Target, a DUF7344 domain-containing protein from Halobacteria: MTGRLDTGDVNQLFDLLRNPRRRYVLYYLTNHADPVEFDTLASELAAWEANDTGMTATDETVESIRTTLHHIHLPKLADTGVVTVDSESETVELCEIDGLDTFLTDTAEIEWNNQIAADD
Starting binder, a nanobody (VHH): EVQLVESGGGLVQAGGSLRLFCAASGFTFSNYNMAWLRQAPGKRREWVALIFSDGSTLYADSVKDRFTISRDNAKNTVSLQMNSLKPEDTAIYFCARPGMFSPPLWGQGTQVTVSS

Computed backbone of the complex, before any changes:
């Protein structure tokens, strides 16, 4: 992702952000200067989802999330150019794109403020 | 039973500092992301800061570089260090455990008042 707005880039960005796990990965990667391991991301996603259930995530849940990250979400993120994925080291990092960090921070603010308001 | 209990609020002069604490119980604290939210008079509740289970953080733009969220997994606590306080920071501050699909679970809140 070059950070430039044209019709193709906007549609790809929309498709990327439709999935909550992909959004969470992007939010997590904001402020990480070093590549993050797939296992770390899977554990963090499991912790976030466990808040909905009130239960500690099992090893099986974490591995399921890791498999989905590896085969589905990280390839989609890499295809758009917003992250770099190293399959050999199993790491991912956010690409440096003008305005991306601000966009992701603003998106997180909107999402979490809406979540706070949704069940008044 | 899940409980989040905030403390440390009070009256402080603009430019001053304050540290909030949140005591968590009833769940395996080290496995969860935690957050601070706030609600100013006449405004909607808004997120302020999030800390991931591994200690990495994310802040709302309005508090970035002034506030620091931290956690102590041994004591089951989340803290919010607030520096360079402004009158706009006046709010009830809530400790929260956010979920992916559910609204956050939050405590009763602690009042922070910043006078000019």
């Amino acid at each position: 992702m070059t950070g430039r707005l044209d019709t193709g880039d906007v549609n790809q960005l929309f498709d990327l952000l439709r999935n909550p796990r992909r959004r969470y990965v992007l939010y997590y990667l904001t402020n990480h200067a070093d590549p993050v391991e797939f296992d770390t991301l899977a554990s963090e996603l499991a912790a976030w989802e466990a808040n909905d259930t009130g239960m500690t995530a099992t090893d099986e849940t974490v591995e399921s999330i890791r498999t989905t990250l590896h085969h589905i979400h990280l390839p989609k993120l890499a295809d758009t150019g917003v992250v770099t994925v190293d399959s050999e080291s199993e790491t991912v990092e956010l690409c440096e794109i003008d305005g991306l960090d601000t966009f992701l921070t603003d998106t997180a603010e909107i999402e979490w403020n809406n979540q706070i308001a949704a069940d008044d | 039973e899940v409980q989040l209990v905030e403390s440390g609020g009070g009256l402080v002069q603009a430019g001053g500092s304050l540290r909030l604490f949140c005591a968590a119980s009833g769940f395996t604290f080290s496995n969860y992301n935690m957050a601070w939210l706030r609600q100013a008079p006449g405004k909607r509740r808004e997120w302020v800061a999030l800390i991931f289970s591994d200690g990495s953080t994310l802040y709302a733009d309005s508090v970035k570089d002034r506030f620091t969220i931290s956690r102590d997994n041994a004591k089951n606590t989340v803290s919010l260090q607030m520096n360079s306080l402004k009158p706009e920071d006046t709010a009830i501050y809530f400790c929260a455990r956010p979920g992916m699909f559910s609204p956050p679970l939050w405590g009763q809140g602690t009042q922070v008042t910043v006078s000019s």

The binder sits on a mostly helical face of the target. One end of the site is lined by Tyr24, Tyr27, Tyr28, Thr30 and Asn31, the middle by Glu44 through Asp52, and the far end by Asp106, Glu109, Trp112, Ile116 and Asp119. It is a mix of aromatic patches and acidic residues. Binder residues are numbered sequentially along the chain, not by an antibody scheme. Structures and outcomes alike are computational estimates; nothing here has been measured. Each candidate is compared with the reference, meaning the best design so far.

The first candidate carries the substitution Pro98→Leu in CDR3. In the starting binder, the backbone of Pro98 hydrogen-bonds to target Asn51. Under Pro98→Leu, predicted affinity for the target goes down sharply, so the reference keeps Pro98. The model gives no reliable placement for Leu98. One inference is that the more flexible leucine holds this stretch of loop less firmly than proline.

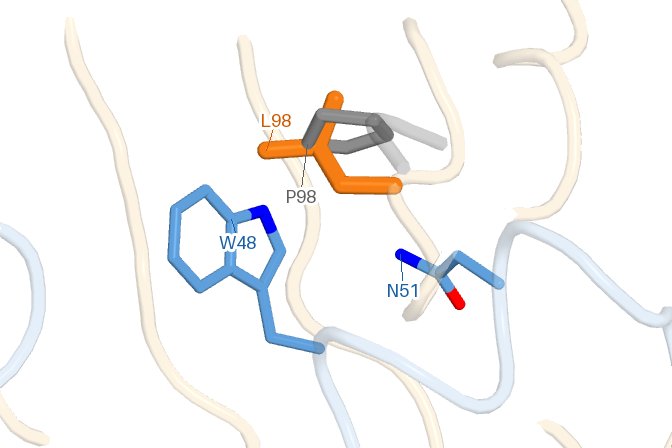
Close-up of Pro98→Leu laid onto the earlier design's pose, with the old side chain gray, the new one orange and target residues Trp48 and Asn51 blue. Each close-up shows one of several predicted models, with close polar atoms joined by dashes; some don't hold up in repeat predictions, and the text doesn't count them.

Next is Ser102→Asp, also in CDR3. Ser102 uses its backbone to hydrogen-bond with target Asp52. Binder with Ser102→Asp: a far weaker predicted hit than the reference, which stays unchanged. The new residue's contacts can't be read with confidence, but a negative charge brought near Asp52 would probably be repelled.

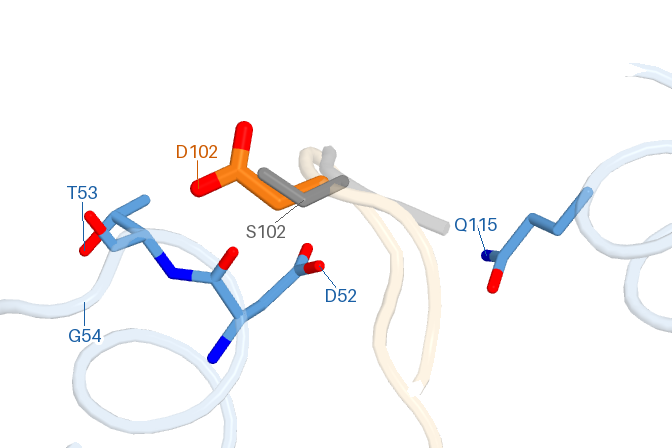
Close-up of Ser102→Asp, with target residues Asp52, Thr53, Gly54 and Gln115.

Now Met100→Ser. Met100 packs against Pro20, Trp48 and Glu49 of the target, and its backbone hydrogen-bonds to Asp52. Under Met100→Ser, the modelled affinity of this binder moves downward, and Met100 stays. Ser100 has no dependable pose. The likely cost is the loss of a large, greasy side chain, since serine is too small and polar to replace that packing.

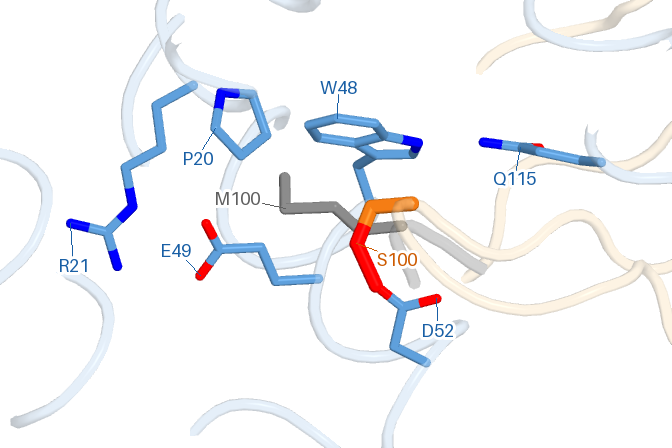
Close-up of Met100→Ser, with target residues Pro20, Arg21, Trp48, Glu49, Asp52 and Gln115.

Back to position 102 with Ser102→Glu, where the serine backbone still bonds to target Asp52. Let's talk about the longer acid: it is predicted to hurt binding, though less severely than aspartate did, and serine is retained. Glu102 can't be placed reliably either. Like charge close to Asp52 is again the simplest inference.

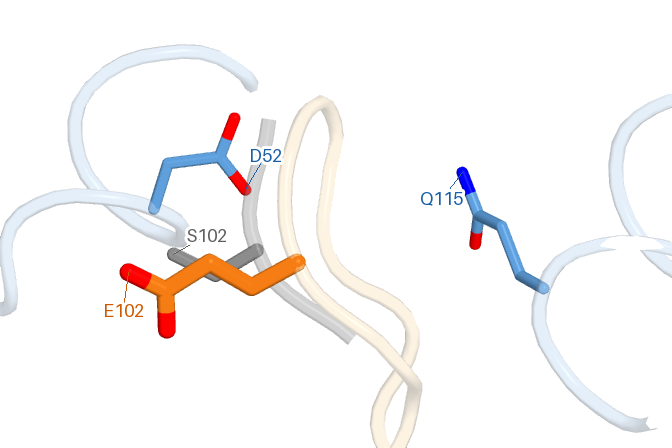
Close-up of Ser102→Glu, with target residues Asp52 and Gln115.

Leu58→Arg moves to CDR2, where Leu58 packs against target Trp112. If Leu58→Arg is introduced into the binder, binding to the target is expected to weaken greatly; the reference keeps leucine. No trustworthy contacts emerge for Arg58. Swapping a greasy side chain for a long charged one probably sacrifices the packing on the tryptophan.

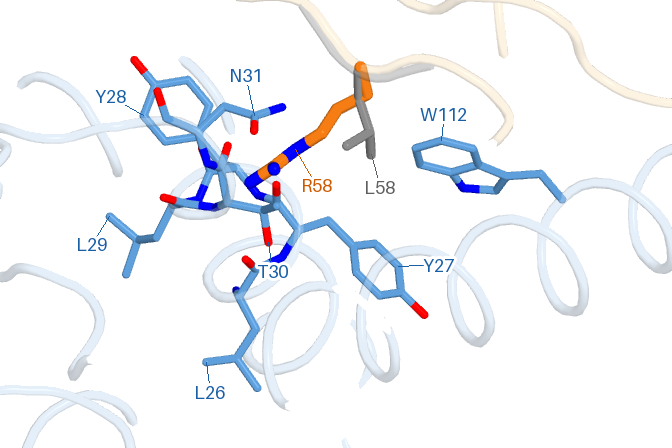
Close-up of Leu58→Arg laid onto the earlier design's pose, with target residues Leu26 through Asn31 and Trp112.

This candidate has two substitutions, Asn33→Pro/Phe101→Tyr. Asn33, in CDR1, makes only marginal contact with Glu44, Trp48 and Asn51 of the target. Phe101, in CDR3, packs on Pro20 and Asp52 and hydrogen-bonds to Asp52 through its backbone. Under Asn33→Pro/Phe101→Tyr, predicted affinity goes up by a large margin, and both changes are carried forward. Pro33 now packs on Trp48, while Tyr101 keeps the old contacts and adds Glu49. A nonpolar residue suits the tryptophan better than asparagine does, but the pair was changed together, so neither can claim the gain.

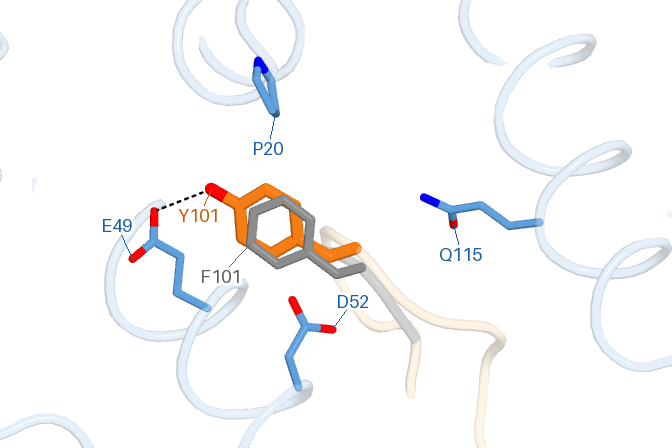
Close-up of Phe101→Tyr, with target residues Pro20, Glu49, Asp52 and Gln115.

Another double: Met100→Pro/Pro103→Asp. In the new reference, Met100 packs on Pro20, Tyr24, Trp48 and Glu49, with backbone hydrogen bonds to Asp52 and Gln115. Pro103 packs on target Asp119. Binder with Met100→Pro/Pro103→Asp: a much weaker modelled hit than the reference, and neither change is kept. Neither new residue has a reliable pose. Losing the methionine's bulk and placing an acid by Asp119 could both contribute, but the pair can't be separated.

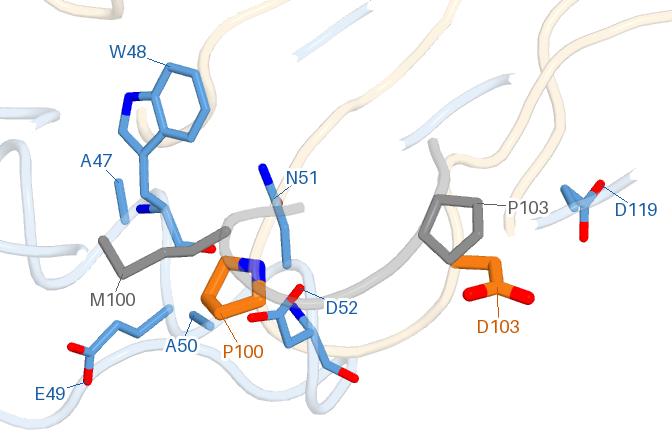
Close-up of Met100→Pro/Pro103→Asp laid onto the earlier design's pose, with target residues Ala47 through Asp52 and Asp119.

Tyr32→Gln is a CDR1 substitution. Tyr32 packs against Ala47, Ala50 and Asn51 of the target. Under Tyr32→Gln, the predicted affinity of this binder moves upward, and Gln32 joins the reference. Gln32 itself touches only Asn51, but Pro33 gains packing on Ala47 and the side chain of Arg97 hydrogen-bonds to the backbone of Asn51. Perhaps the less bulky glutamine lets its neighbors settle closer.

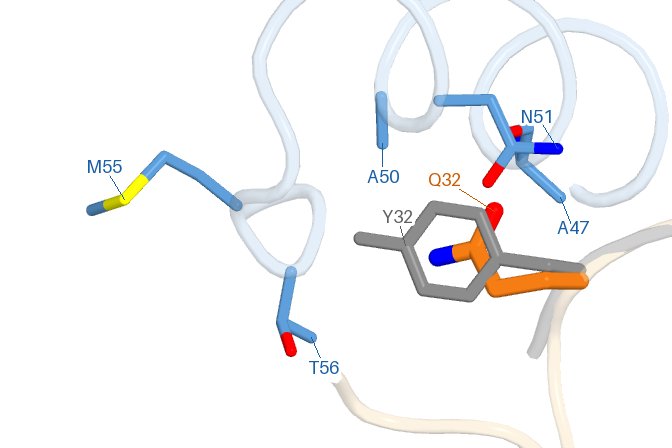
Close-up of Tyr32→Gln, with target residues Ala47, Ala50, Asn51, Met55 and Thr56.

Consider Phe52→Leu/Ser56→Leu in CDR2. Phe52 packs on target Tyr28, Glu44 and Trp48; Ser56 lies only at the fringe of Tyr28, Asn31 and His32. Let's talk about the pair: it is predicted to hurt binding badly, and the reference stands. Leu56 does gain packing on all three of its neighbors, but Leu52 loses Glu44 and the backbone hydrogen bond from Thr57 to Asn31 disappears. The losses seem to outweigh the added greasy contact, with no way to say which substitution matters more.

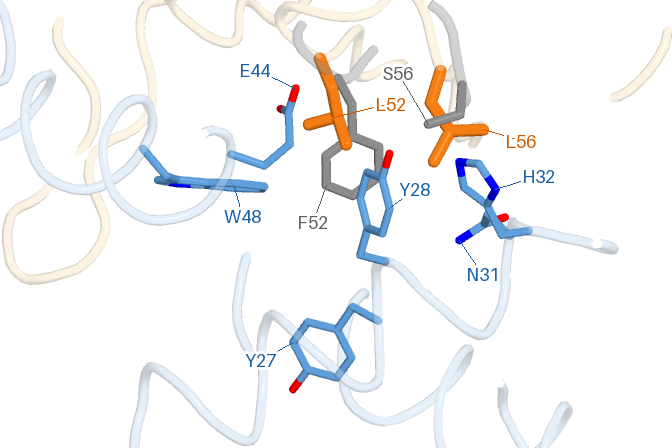
Close-up of Phe52→Leu/Ser56→Leu, with target residues Tyr27, Tyr28, Asn31, His32, Glu44 and Trp48.

Leu50→Phe comes next. Leu50, in CDR2, packs between target residues Trp48 and Trp112. If Leu50→Phe is introduced into the binder, binding is expected to weaken, so leucine remains. Phe50 still packs on both tryptophans, but Pro98 loses its contact with Trp48. The larger ring may be crowding its neighbor.

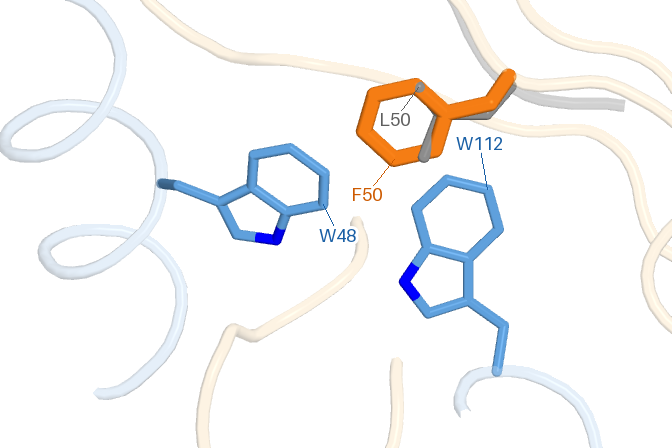
Close-up of Leu50→Phe, with target residues Trp48 and Trp112.

The same site is tried with Leu50→Pro, starting from the same packing on Trp48 and Trp112. Under Leu50→Pro, predicted affinity holds about steady, and the reference is not replaced. Pro50 keeps both tryptophans. Elsewhere, Leu58 picks up Thr30 and Trp47 picks up Ile116, while Trp47 loses Glu109 and Arg97 loses its bond to Asn51. The gains and losses appear to roughly cancel.

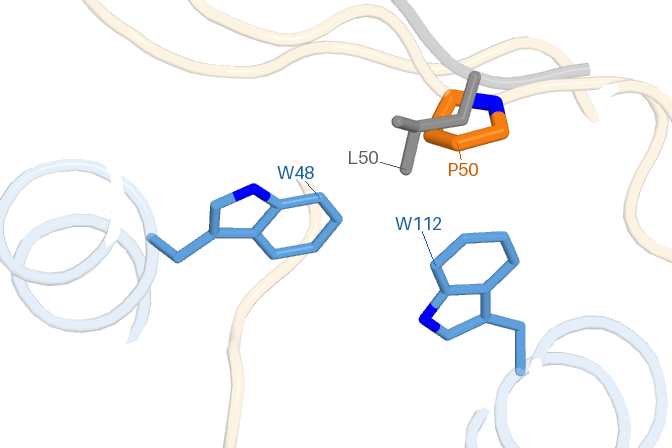
Close-up of Leu50→Pro, with target residues Trp48 and Trp112.

Leu50→Asn/Phe52→His changes two CDR2 neighbors. Leu50 covers Trp48 and Trp112, and Phe52 covers Tyr28, Glu44 and Trp48. Binder with Leu50→Asn/Phe52→His: a far weaker computed hit than the reference, which is left alone. Neither replacement can be placed confidently. Making two greasy positions polar against an aromatic patch is a plausible cause, though the two effects aren't separated.

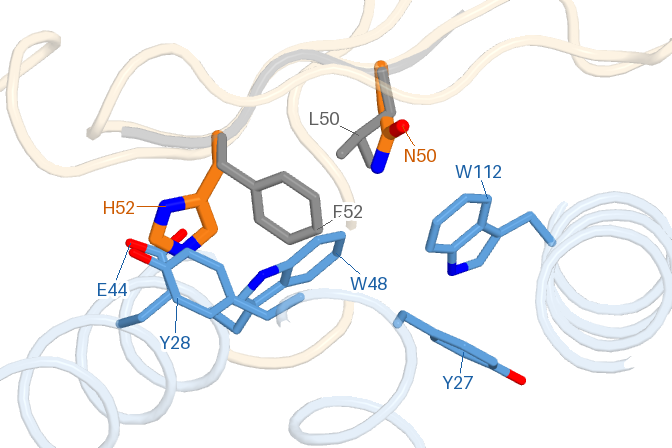
Close-up of Leu50→Asn/Phe52→His laid onto the earlier design's pose, with target residues Tyr27, Tyr28, Glu44, Trp48 and Trp112.

With Tyr101→Lys, attention returns to CDR3. Tyr101 packs on Pro20, Glu49 and Asp52, and hydrogen-bonds to Glu49 through its side chain and Asp52 through its backbone. Under Tyr101→Lys, the modelled affinity of this binder hardly moves, and tyrosine stays. Lys101 retains only the backbone bond, while Ser102 gains packing on Asp52. The positive charge may be welcome near Glu49 and Asp52, offsetting the lost packing.

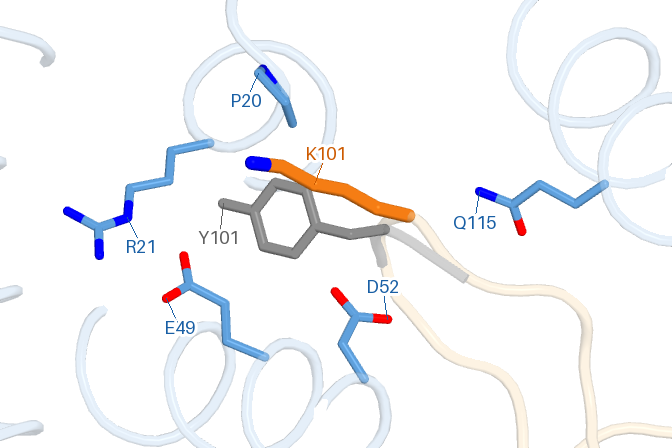
Close-up of Tyr101→Lys, with target residues Pro20, Arg21, Glu49, Asp52 and Gln115.

Leu58→Lys puts a different charged residue at position 58, where leucine now packs on target Tyr27 and Trp112. Let's talk about what it does: it is predicted to hurt binding severely, and Leu58 stays. Lys58 hydrogen-bonds to the Tyr27 backbone and to Thr30, and packs on Asn31 and Trp112. Those new polar contacts evidently don't repay the cost in the model, perhaps because a charge is poorly suited to this aromatic spot.

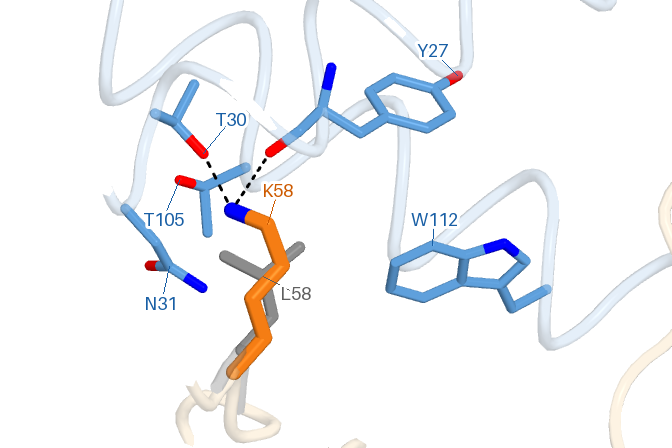
Close-up of Leu58→Lys, with target residues Tyr27, Thr30, Asn31, Thr105 and Trp112.

Phe52→Pro/Thr57→Leu is another CDR2 pair. Phe52 packs on Tyr28, Glu44 and Trp48, and the backbone of Thr57 hydrogen-bonds to Asn31. If Phe52→Pro/Thr57→Leu is introduced into the binder, binding is expected to weaken a great deal; both original residues are retained. The new residues have no settled pose. Proline lacks the aromatic ring of Phe52, which may be part of the problem, but the pair leaves the blame shared.

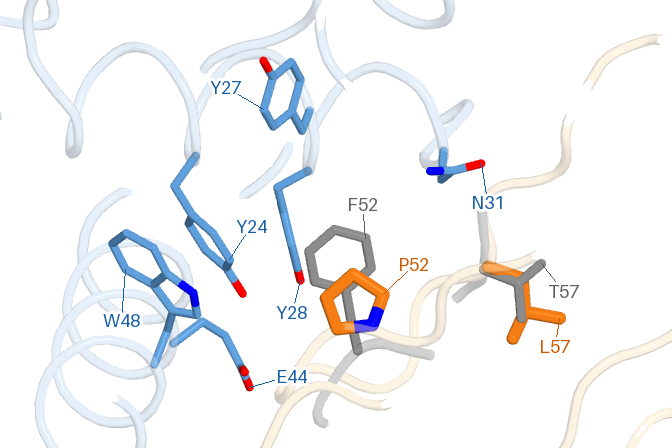
Close-up of Phe52→Pro/Thr57→Leu, with target residues Tyr24, Tyr27, Tyr28, Asn31, Glu44 and Trp48.

Leu58→Ile is a much gentler change, again replacing a side chain that packs on Tyr27 and Trp112. Under Leu58→Ile, predicted affinity goes down, and the reference keeps leucine. Ile58 holds Trp112 but loses Tyr27. Both residues are equally greasy, so shape is the likelier issue.

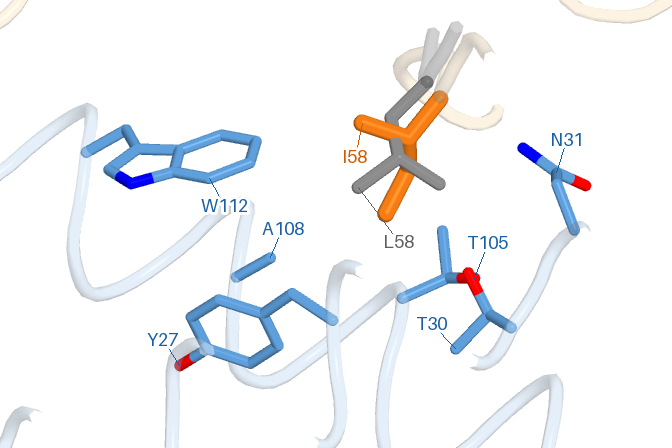
Close-up of Leu58→Ile, with target residues Tyr27, Thr30, Asn31, Thr105, Ala108 and Trp112.

Leu50→Trp tests the largest side chain at position 50, in place of the leucine that packs on Trp48 and Trp112. Binder with Leu50→Trp: a far weaker predicted hit than the reference, so Leu50 remains. Trp50 keeps both contacts and even adds Tyr24, yet Pro98 again loses Trp48. As with phenylalanine, excess bulk is a reasonable inference.

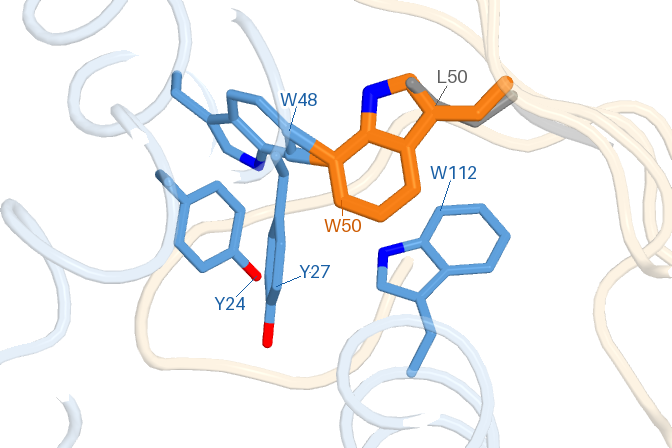
Close-up of Leu50→Trp, with target residues Tyr24, Tyr27, Trp48 and Trp112.

Pro33→Arg revisits CDR1. Pro33 packs on Ala47 and Trp48, and its backbone hydrogen-bonds to Asn51. Under Pro33→Arg, the modelled affinity of this binder moves steeply downward, and proline is kept. Arg33 has no dependable placement. A long, charged side chain probably fits poorly where a compact nonpolar one was packed.

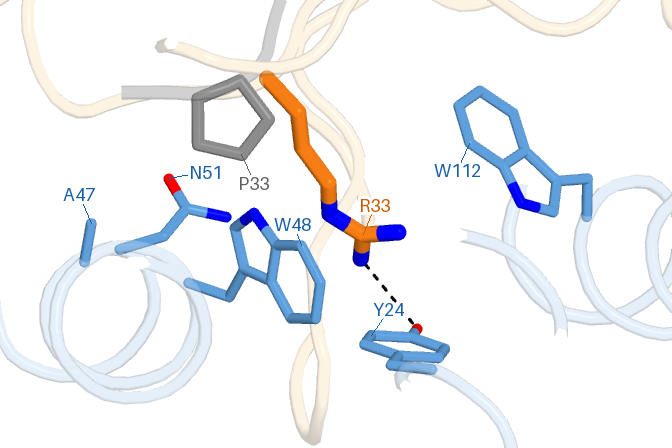
Close-up of Pro33→Arg, with target residues Tyr24, Ala47, Trp48, Asn51 and Trp112.

Finally, Phe27→Asn, at the edge of CDR1, where Phe27 only grazes target Gly54. Let's talk about its effect: it is predicted to help binding, and Asn27 enters the reference. Asn27 has no steady contact with the target. Phe52 gains Tyr27 and Met100 gains Arg21, but both lie elsewhere in the interface, and the contacts don't explain how this substitution would cause that.

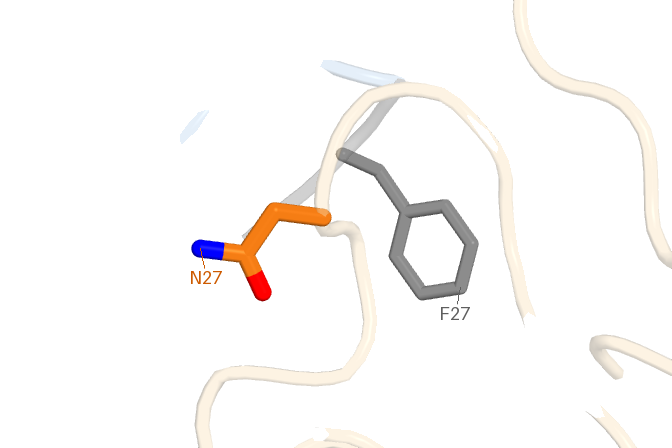
Close-up of Phe27→Asn, with the old binder laid onto the new pose and no target residue near enough to be drawn.

That last candidate is the overall best, predicted to be far stronger than the starting binder. It carries Phe27→Asn, Tyr32→Gln, Asn33→Pro and Phe101→Tyr.

Final binder: EVQLVESGGGLVQAGGSLRLFCAASGNTFSNQPMAWLRQAPGKRREWVALIFSDGSTLYADSVKDRFTISRDNAKNTVSLQMNSLKPEDTAIYFCARPGMYSPPLWGQGTQVTVSS

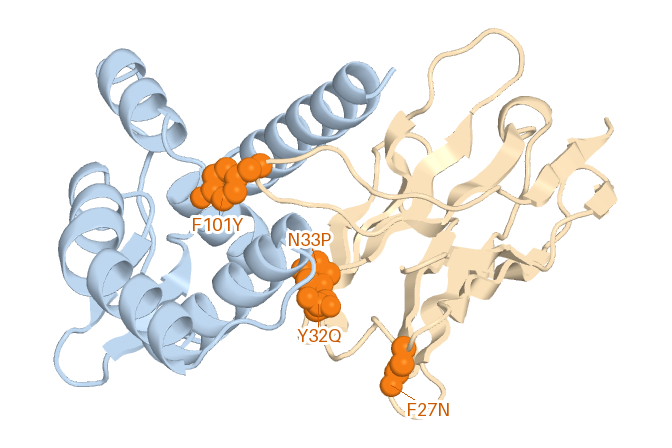
The whole final complex, with the target pale blue, the binder pale orange and the side chains that differ from the start shown as orange spheres.

So what does this target want from a binder? The predictions favor a greasy, well-shaped CDR2. Leu58 should stay leucine against Tyr27 and Trp112: arginine, lysine and even isoleucine all lose ground. Position 50 wants a modest nonpolar side chain between Trp48 and Trp112; leucine and proline score alike, while phenylalanine and tryptophan do worse. Phe52 looks worth keeping against Tyr27, Tyr28 and Trp48, though it was only ever changed alongside another residue.

In CDR1, a compact proline at 33 suits Ala47 and Trp48 far better than arginine, and glutamine at 32 is preferred to tyrosine. Asparagine at 27 is favored too, for reasons the contacts leave open. In CDR3, keep Pro98 by Asn51 and a long, greasy Met100 reaching Pro20, Tyr24 and Trp48. Position 101 is more forgiving, with tyrosine and lysine about equal. Keep acids away from 102, which sits beside Asp52, and be wary of one at 103 near Asp119, where the evidence comes only from a double change. Positive charge isn't a cure-all on this acidic surface: at 33 and 58, where the neighbors are largely nonpolar or aromatic, it is predicted to cost a lot.